# Editing a nanobody against a putative blue-light sensor

The target is a Rhodospirillales protein annotated as "Sensors of blue-light using FAD, putative".

Target sequence: MTDDALLCLVYVSRAVVPMGDAELLSLLRQARAANSRVGITGLLLFRHGRFMQALEGPNHAVHGLYSRICLDPRHTDVTTLIKFRPEGRAFAGWSMGFAHVDRIPESDRAGFSSFLQDDFDPAHWTGAPHRAVRLLQAFKEVDNLVEV

Starting nanobody sequence: QVQLVESGGGLVQAGGSLRLSCAASGRLDGLLALGWYRQAPGKQRELVAAIFEDGGTDYGDFVKGRFTISRGNAKNTVYLQMNSLSVEDTAVYYCAALIDTYDEDYPIGAKPKFYWGQGTQVTVSS

The two are predicted to dock like this:
């Protein structure tokens, strides 16, 4: 019915093990190759061992990828923050953008939301879910891994 | 509520085969994956096989091509064909469903939830 309609899904999770540059680059290469094949675009944030990711694409593709993400043993506490059906892509041209938030100068982080606080708990989050998308869009032109 | 009904377990000689089945019913909106986990005495529950919403599959490393997950004619039925069984495969096998419980009409953070069957014993004798 609407399985090919555009879906945007935002989730958060915690890495099970420390994620250094090599681990993050490997993750990004795998994600970029897979996303391109199925028409998914998005952005991944990483801060203090936590991931926040937007996935956008055909409804069936986003749910298929998300199901694999939920079973990936490299992270835990996967929590869906928002699903919605946008009129157009927020991350067009980005098979997976990336921002390592800890590497952004502190002066440039002053306006960022509670998602970046150490005490953020997604299981008890009741704020406006679309704020997560706006946060991710603010990072969409940041790409701060060496081999990106 | 989500109900998972398993069948097909039992006793088999090493080298033999078994076929497990699982039918999922109830409230399955948001189903992400359907599949099988196992737990041997004294060990943690581990993934055996999963089939995802898009038809893709994943297997535990120990499977080594011996097991195959497949979907039945009914969308919410899955089978596990287990070939070349060894004593190390002795365990309780659980059907599992992973469901995203996020509600678009009341959008708060939601963890996808596992639902489990009662388990079926598979025993492989030497």
């Amino acid at each position: 019915m609407t399985d090919d309609a555009l879906l945007c899904l935002v989730y958060v999770s915690r890495a099970v093990v420390p994620m250094g540059d090599a681990e993050l680059l490997s993750l990004l290469r795998q994600a970029r190759a897979a996303n391109s094949r199925v028409g998914i675009t998005g952005l991944l944030l990483f801060r203090h061992g936590r991931f926040m990711q937007a996935l956008e694409g055909p409804n069936h593709a986003v749910h298929g990828l998300y199901s694999r993400i939920c079973l990936d043993p490299r992270h835990t506490d996967v929590t869906t923050l928002i699903k919605f059906r946008p009129e157009g892509r927020a991350f067009a041209g980005w098979s997976m953008g990336f921002a390592h938030v800890d590497r952004i100068p502190e002066s440039d982080r002053a306006g960022f939301s509670s998602f970046l606080q150490d005490d953020f708990d997604p299981a008890h989050w009741t704020g406006a879910p679309h704020r997560a998308v706006r946060l991710l869009q603010a990072f969409k032109e940041v790409d701060n891994l060496v081999e990106v | 509520q989500v109900q998972l009904v398993e069948s097909g377990g039992g006793l088999v000689q090493a080298g033999g085969s078994l076929r497990l089945s699982c039918a999922a019913s109830g409230r399955l909106d948001g189903l992400l994956a359907l599949g099988w986990y196992r737990q041997a005495p004294g060990k943690q529950r581990e993934l055996v096989a999963a089939i995802f919403e898009d038809g893709g599959t994943d297997y535990g490393d120990f499977v080594k091509g011996r097991f195959t997950i497949s979907r039945g004619n009914a969308k919410n039925t899955v089978y596990l064909q287990m070939n070349s069984l060894s004593v190390e495969d002795t365990a309780v096998y659980y059907c599992a469903a992973l469901i995203d419980t996020y509600d678009e009409d009341y959008p708060i953070g939601a963890k996808p939830k596992f639902y489990w069957g009662q388990g079926t014993q598979v025993t492989v004798s030497s």

All structures and outcomes here come from computational prediction, and none has been checked by experiment.

1. The first design changes the nanobody's lysine 111 to phenylalanine (numbering runs sequentially along each chain). In CDR3, Lys111 lies against target Asp77 and Thr79 and forms a salt bridge with Asp77. The edit is predicted to destabilize the complex greatly, so the start remains the working design. No reliable binding pose emerges, but a likely cause is that a neutral ring cannot replace the charge pair.

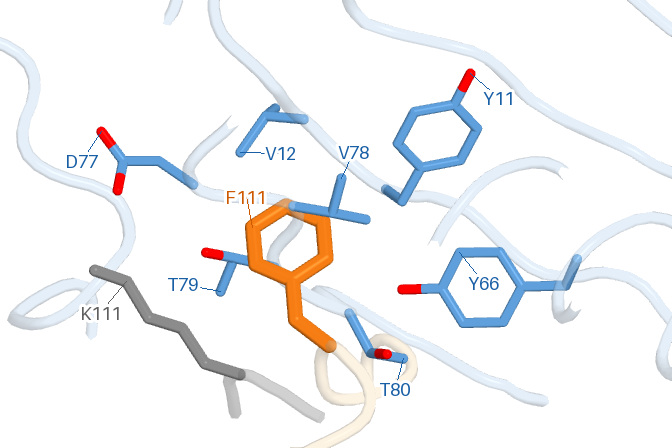
Lysine 111 to phenylalanine, overlaid on the earlier pose, with the old side chain gray, the new one orange and target residues, including Asp77 and Thr79, blue. Throughout, dashed lines are the polar contacts of just the one model drawn; some don't hold up in repeat predictions, and the text doesn't count them.

2. Next comes glycine 56 to aspartate in CDR2, where the glycine only grazes target Arg68. This design scores far below the working design and is set aside. Its placement is uncertain, so contacts cannot explain the result. Although an acid might seem to suit a nearby arginine, the loop may need glycine's small size or backbone freedom.

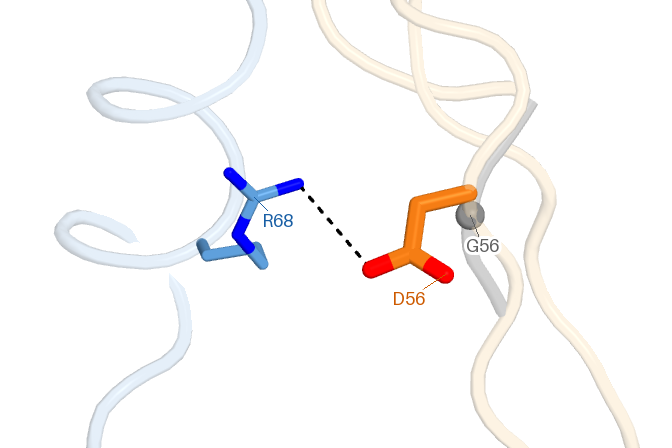
Glycine 56 to aspartate, with target Arg68.

3. This design changes tyrosine 102 to asparagine. The CDR3 tyrosine rests along a target strand, touching Thr80, Leu81, Ile82 and Lys83. The variant is predicted to bind much more weakly, and tyrosine stays. The new complex cannot be modelled with confidence, but a short polar amide probably fails to cover the surface that the aromatic ring spans.

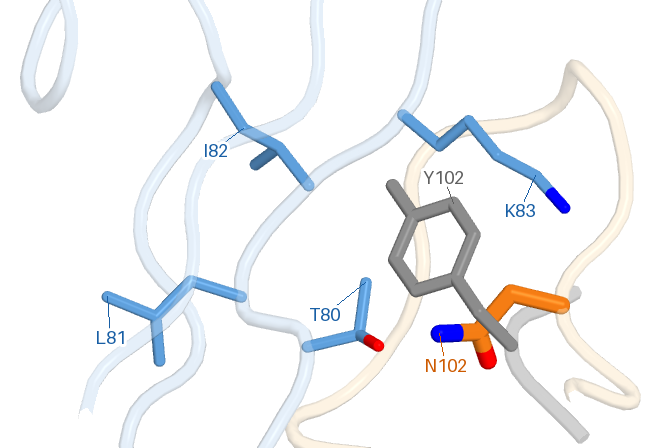
Tyrosine 102 to asparagine, with target Thr80, Leu81, Ile82 and Lys83.

4. In CDR1, leucine 32 to aspartate replaces a side chain that nestles against Tyr66 and Ser67 on a target helix. The edit is expected to reduce affinity sharply and is dropped. There is no dependable pose to inspect, though burying a charge in place of a hydrophobic group is usually costly.

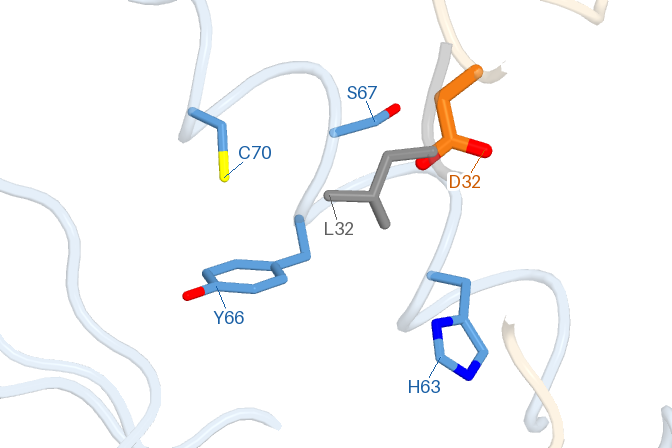
Leucine 32 to aspartate, with target His63, Tyr66, Ser67 and Cys70.

5. Leucine 32 to glutamine puts a neutral polar group at the same contact with target Tyr66 and Ser67. The design scores far below the working design, so leucine is retained. Again the pose is uncertain. Since both replacements fare badly, charge alone is an unlikely explanation, and the site seems to need leucine's nonpolar character or shape.

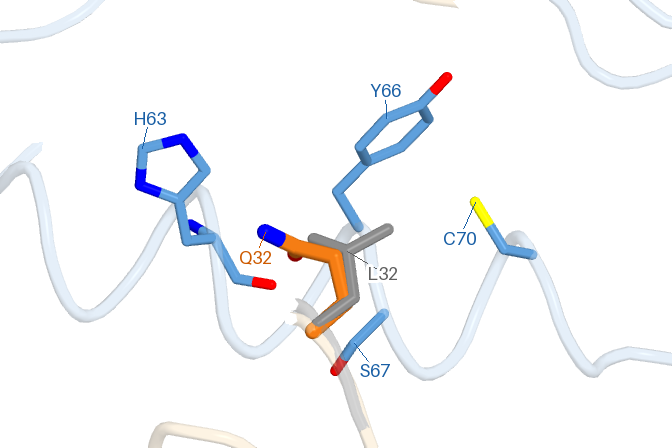
Leucine 32 to glutamine, overlaid on the earlier pose, with target His63, Tyr66, Ser67 and Cys70.

6. Glycine 109 to histidine alters a CDR3 residue whose backbone hydrogen-bonds to the backbone of target Trp125. The result is expected to be a much weaker binder and is not kept. No trustworthy arrangement of the two proteins is found. The bulky, polar ring may fit poorly where the chains approach so closely.

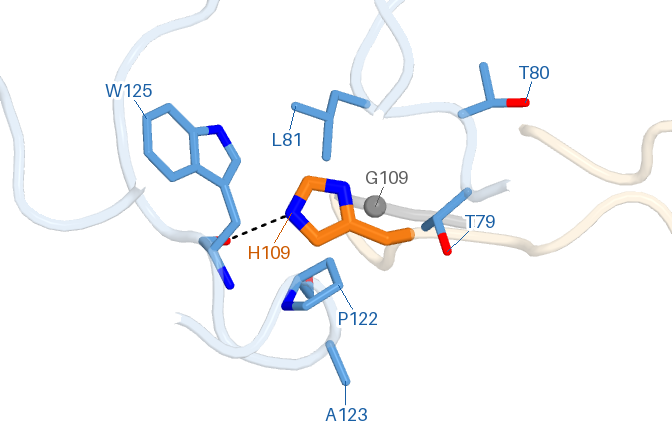
Glycine 109 to histidine, with target residues including Leu81, Pro122 and Trp125.

7. One position earlier, isoleucine 108 to aspartate replaces a side chain that leans on target Thr126. This design is predicted to bind more weakly, and the working design is unchanged. Its contacts cannot be read reliably, but aspartate plausibly gives up nonpolar packing without gaining a partner for its charge.

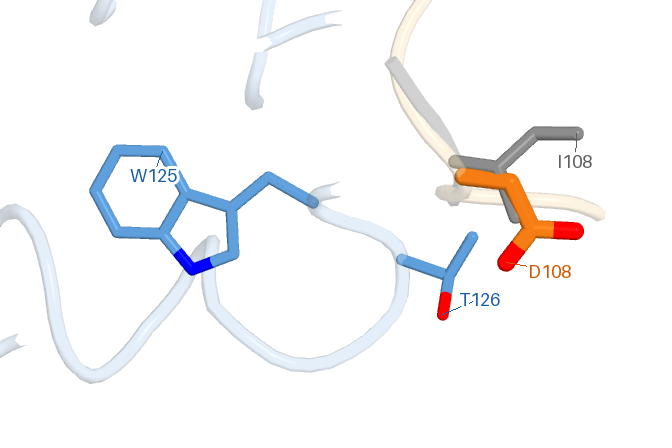
Isoleucine 108 to aspartate, with target Trp125 and Thr126.

8. In CDR2, the edit is glutamate 53 to alanine. The glutamate makes only marginal contact with target His63, Gly64 and Ser67. The edit is predicted to stabilize the complex, and this becomes the working design. Ala53 now sits against target His63. A methyl group probably fits beside the helix more easily than a long, charged side chain with no salt bridge to compensate for partial burial.

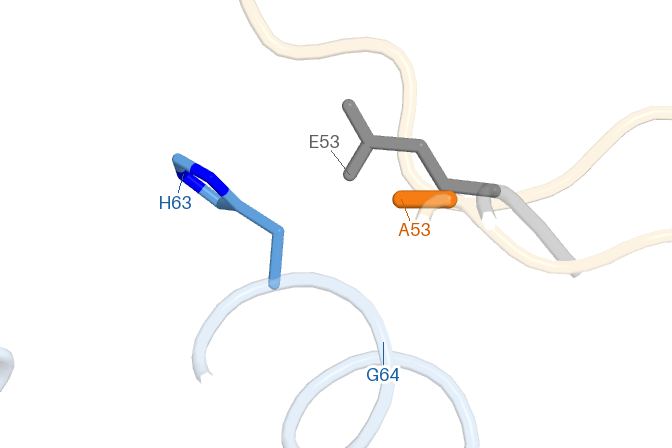
Glutamate 53 to alanine, with target His63 and Gly64.

9. With Ala53 in place, proline 107 to glutamine alters a CDR3 residue that just brushes target Trp125 and Thr126. The design scores about level with the working design, and proline stays. Gln107 reaches target Pro129, but this contact may be too peripheral to matter, or may be offset by the loss of proline's rigidity.

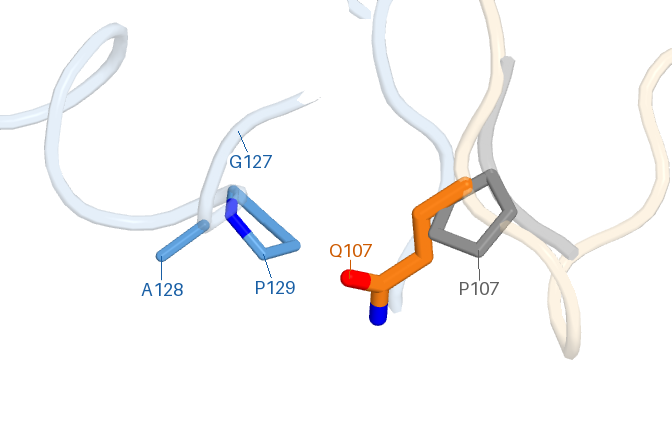
Proline 107 to glutamine, with target Gly127, Ala128 and Pro129.

10. Glycine 109 to proline revisits the residue that shares a backbone hydrogen bond with target Trp125. The edit is expected to enhance affinity and joins Ala53 in the working design. The hydrogen bond is no longer seen, and Pro109 instead tucks against target Leu81, Pro122 and Trp125. Its compact nonpolar ring seems to suit this hydrophobic patch and may also stiffen the loop. Histidine's result therefore probably reflects its size or polarity more than any need for glycine.

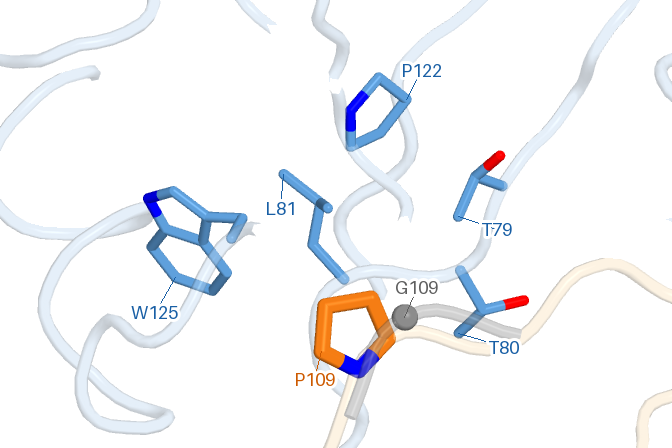
Glycine 109 to proline, with target residues including Leu81, Pro122 and Trp125.

11. Phenylalanine 52 to valine replaces a CDR2 ring that lies across target Ser67, Arg68 and Leu71. The design is predicted to bind more tightly and becomes the working design. Val52 still touches Ser67 and Arg68, but no longer Leu71. Elsewhere, the backbones of binder Leu32 and Ala53 gain hydrogen bonds to target Ser67, and binder Ala33 meets target Leu71 as binder Leu98 leaves it. The smaller side chain may let CDR1 and CDR2 settle closer to the helix.

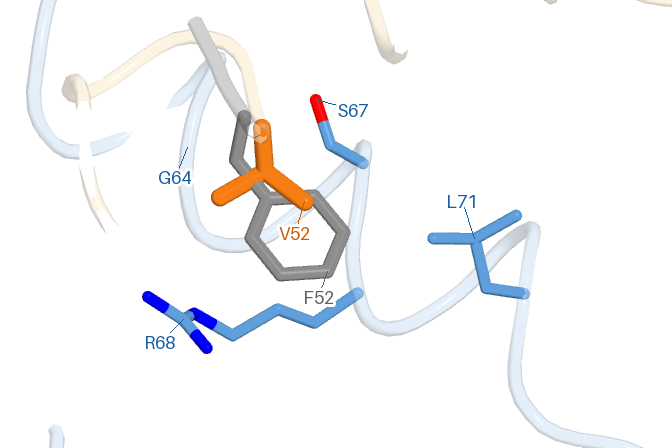
Phenylalanine 52 to valine, with target Gly64, Ser67, Arg68 and Leu71.

12. Aspartate 58 to valine changes a CDR2 residue at the fringe of target Arg68 and Leu71. Predicted affinity is essentially unchanged, and the edit is not carried forward. Val58 makes closer contact with Arg68, a gain that may be cancelled by removing a negative charge near that arginine.

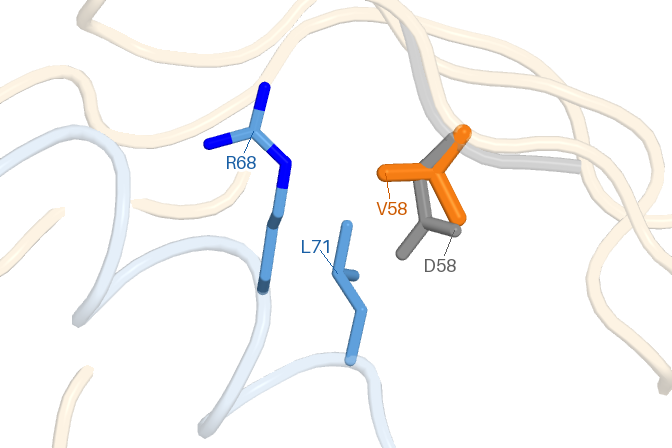
Aspartate 58 to valine, with target Arg68 and Leu71.

13. In CDR3, threonine 101 to proline affects a residue with no consistent target contact. The design scores on a par with the working design, which keeps threonine. Pro101 also lacks a steady partner, and neighbouring Tyr102 loses its contact with target Leu81. The position seems tolerant, perhaps because its side chain contributes little to the interface.

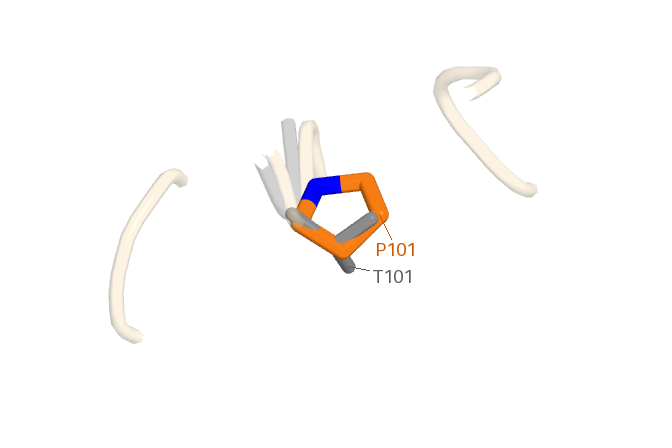
Threonine 101 to proline, with no target residue near enough to be drawn.

14. Valine 52 to isoleucine adds a carbon to the side chain touching target Ser67 and Arg68. The variant is predicted to bind about as tightly, so valine stays. Ile52 also reaches target Gly64, while binder Ala33 loses target Leu71 and binder Ala53 loses its backbone hydrogen bond to Ser67. These changes may balance, or the lost contacts may matter little. Either branched aliphatic residue appears to suit the site better than phenylalanine.

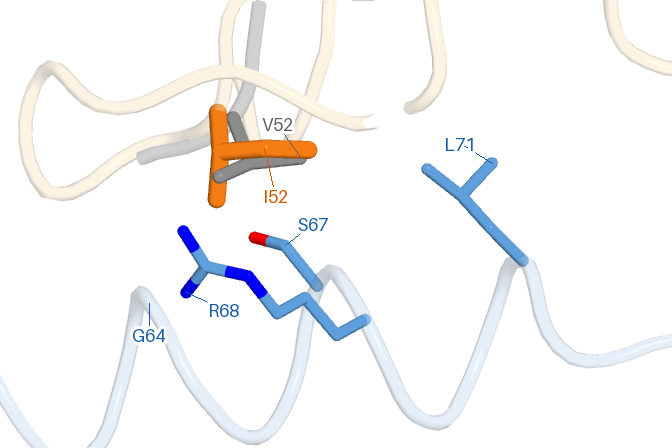
Valine 52 to isoleucine, with target Gly64, Ser67, Arg68 and Leu71.

15. Glycine 56 to tyrosine places a ring at the CDR2 position that skims target Arg68. The edit is predicted to destabilize the complex and is dropped. Tyr56 finds no lasting target contact. Binder Val52 loses target Arg68, binder Ala53 loses its hydrogen bond to target Ser67, and binder Leu98 replaces Ala33 against target Leu71. As aspartate also fares poorly here, adding a side chain may distort a loop shape that depends on glycine.

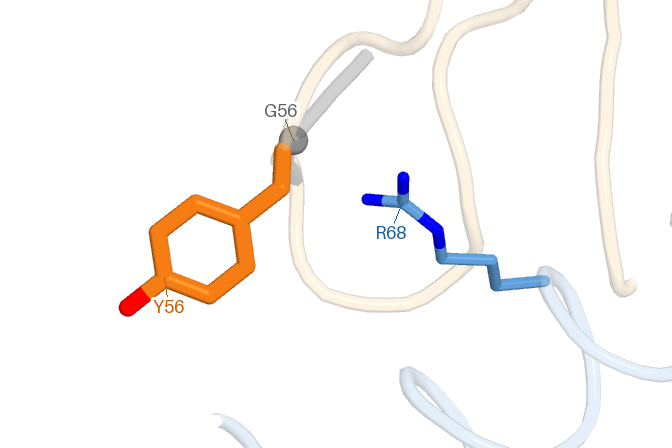
Glycine 56 to tyrosine, with target Arg68.

The best of the series is design 11, which combines glutamate 53 to alanine, glycine 109 to proline and phenylalanine 52 to valine. It is expected to be a much stronger binder than the start, and its interface is modelled with confidence.

Final nanobody sequence: QVQLVESGGGLVQAGGSLRLSCAASGRLDGLLALGWYRQAPGKQRELVAAIVADGGTDYGDFVKGRFTISRGNAKNTVYLQMNSLSVEDTAVYYCAALIDTYDEDYPIPAKPKFYWGQGTQVTVSS

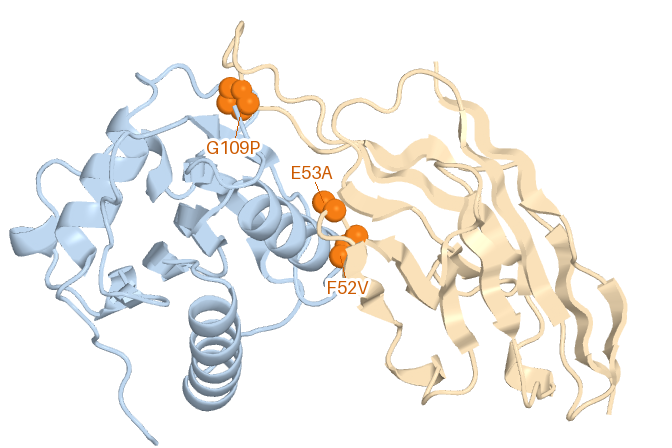
The whole final complex, with the target pale blue, the binder pale orange and the edited side chains Val52, Ala53 and Pro109 as orange spheres.

Along the target helix from His63 to Leu71, the predictions favor nonpolar binder side chains of modest size: leucine at 32, valine or isoleucine at 52 and alanine at 53, with glycine kept at 56. Binder Asp54 pairs with target Arg68, and binder Pro112 and Phe114 add packing on this helix, though no edit tests these positions.

Along the target strand and nearby loops, they favor the binder's aromatic Tyr102 over target Thr80 to Lys83, its positive Lys111 beside target Asp77, and its compact Pro109 against target Leu81, Pro122 and Trp125. The final model also shows untested hydrogen bonds from binder Asp100 and Ala110 to target Thr80, and salt bridges from binder Asp100 and Glu104 to target Lys83 and Arg85, respectively.

The edits tried at binder positions 58, 101 and 107 make little predicted difference, so an added contact is not enough by itself. The predictions argue against polar residues at 32, phenylalanine at 52, glutamate at 53, added side chains at 56, aspartate at 108 and histidine at 109, and against giving up the ring at 102 or the positive charge at 111.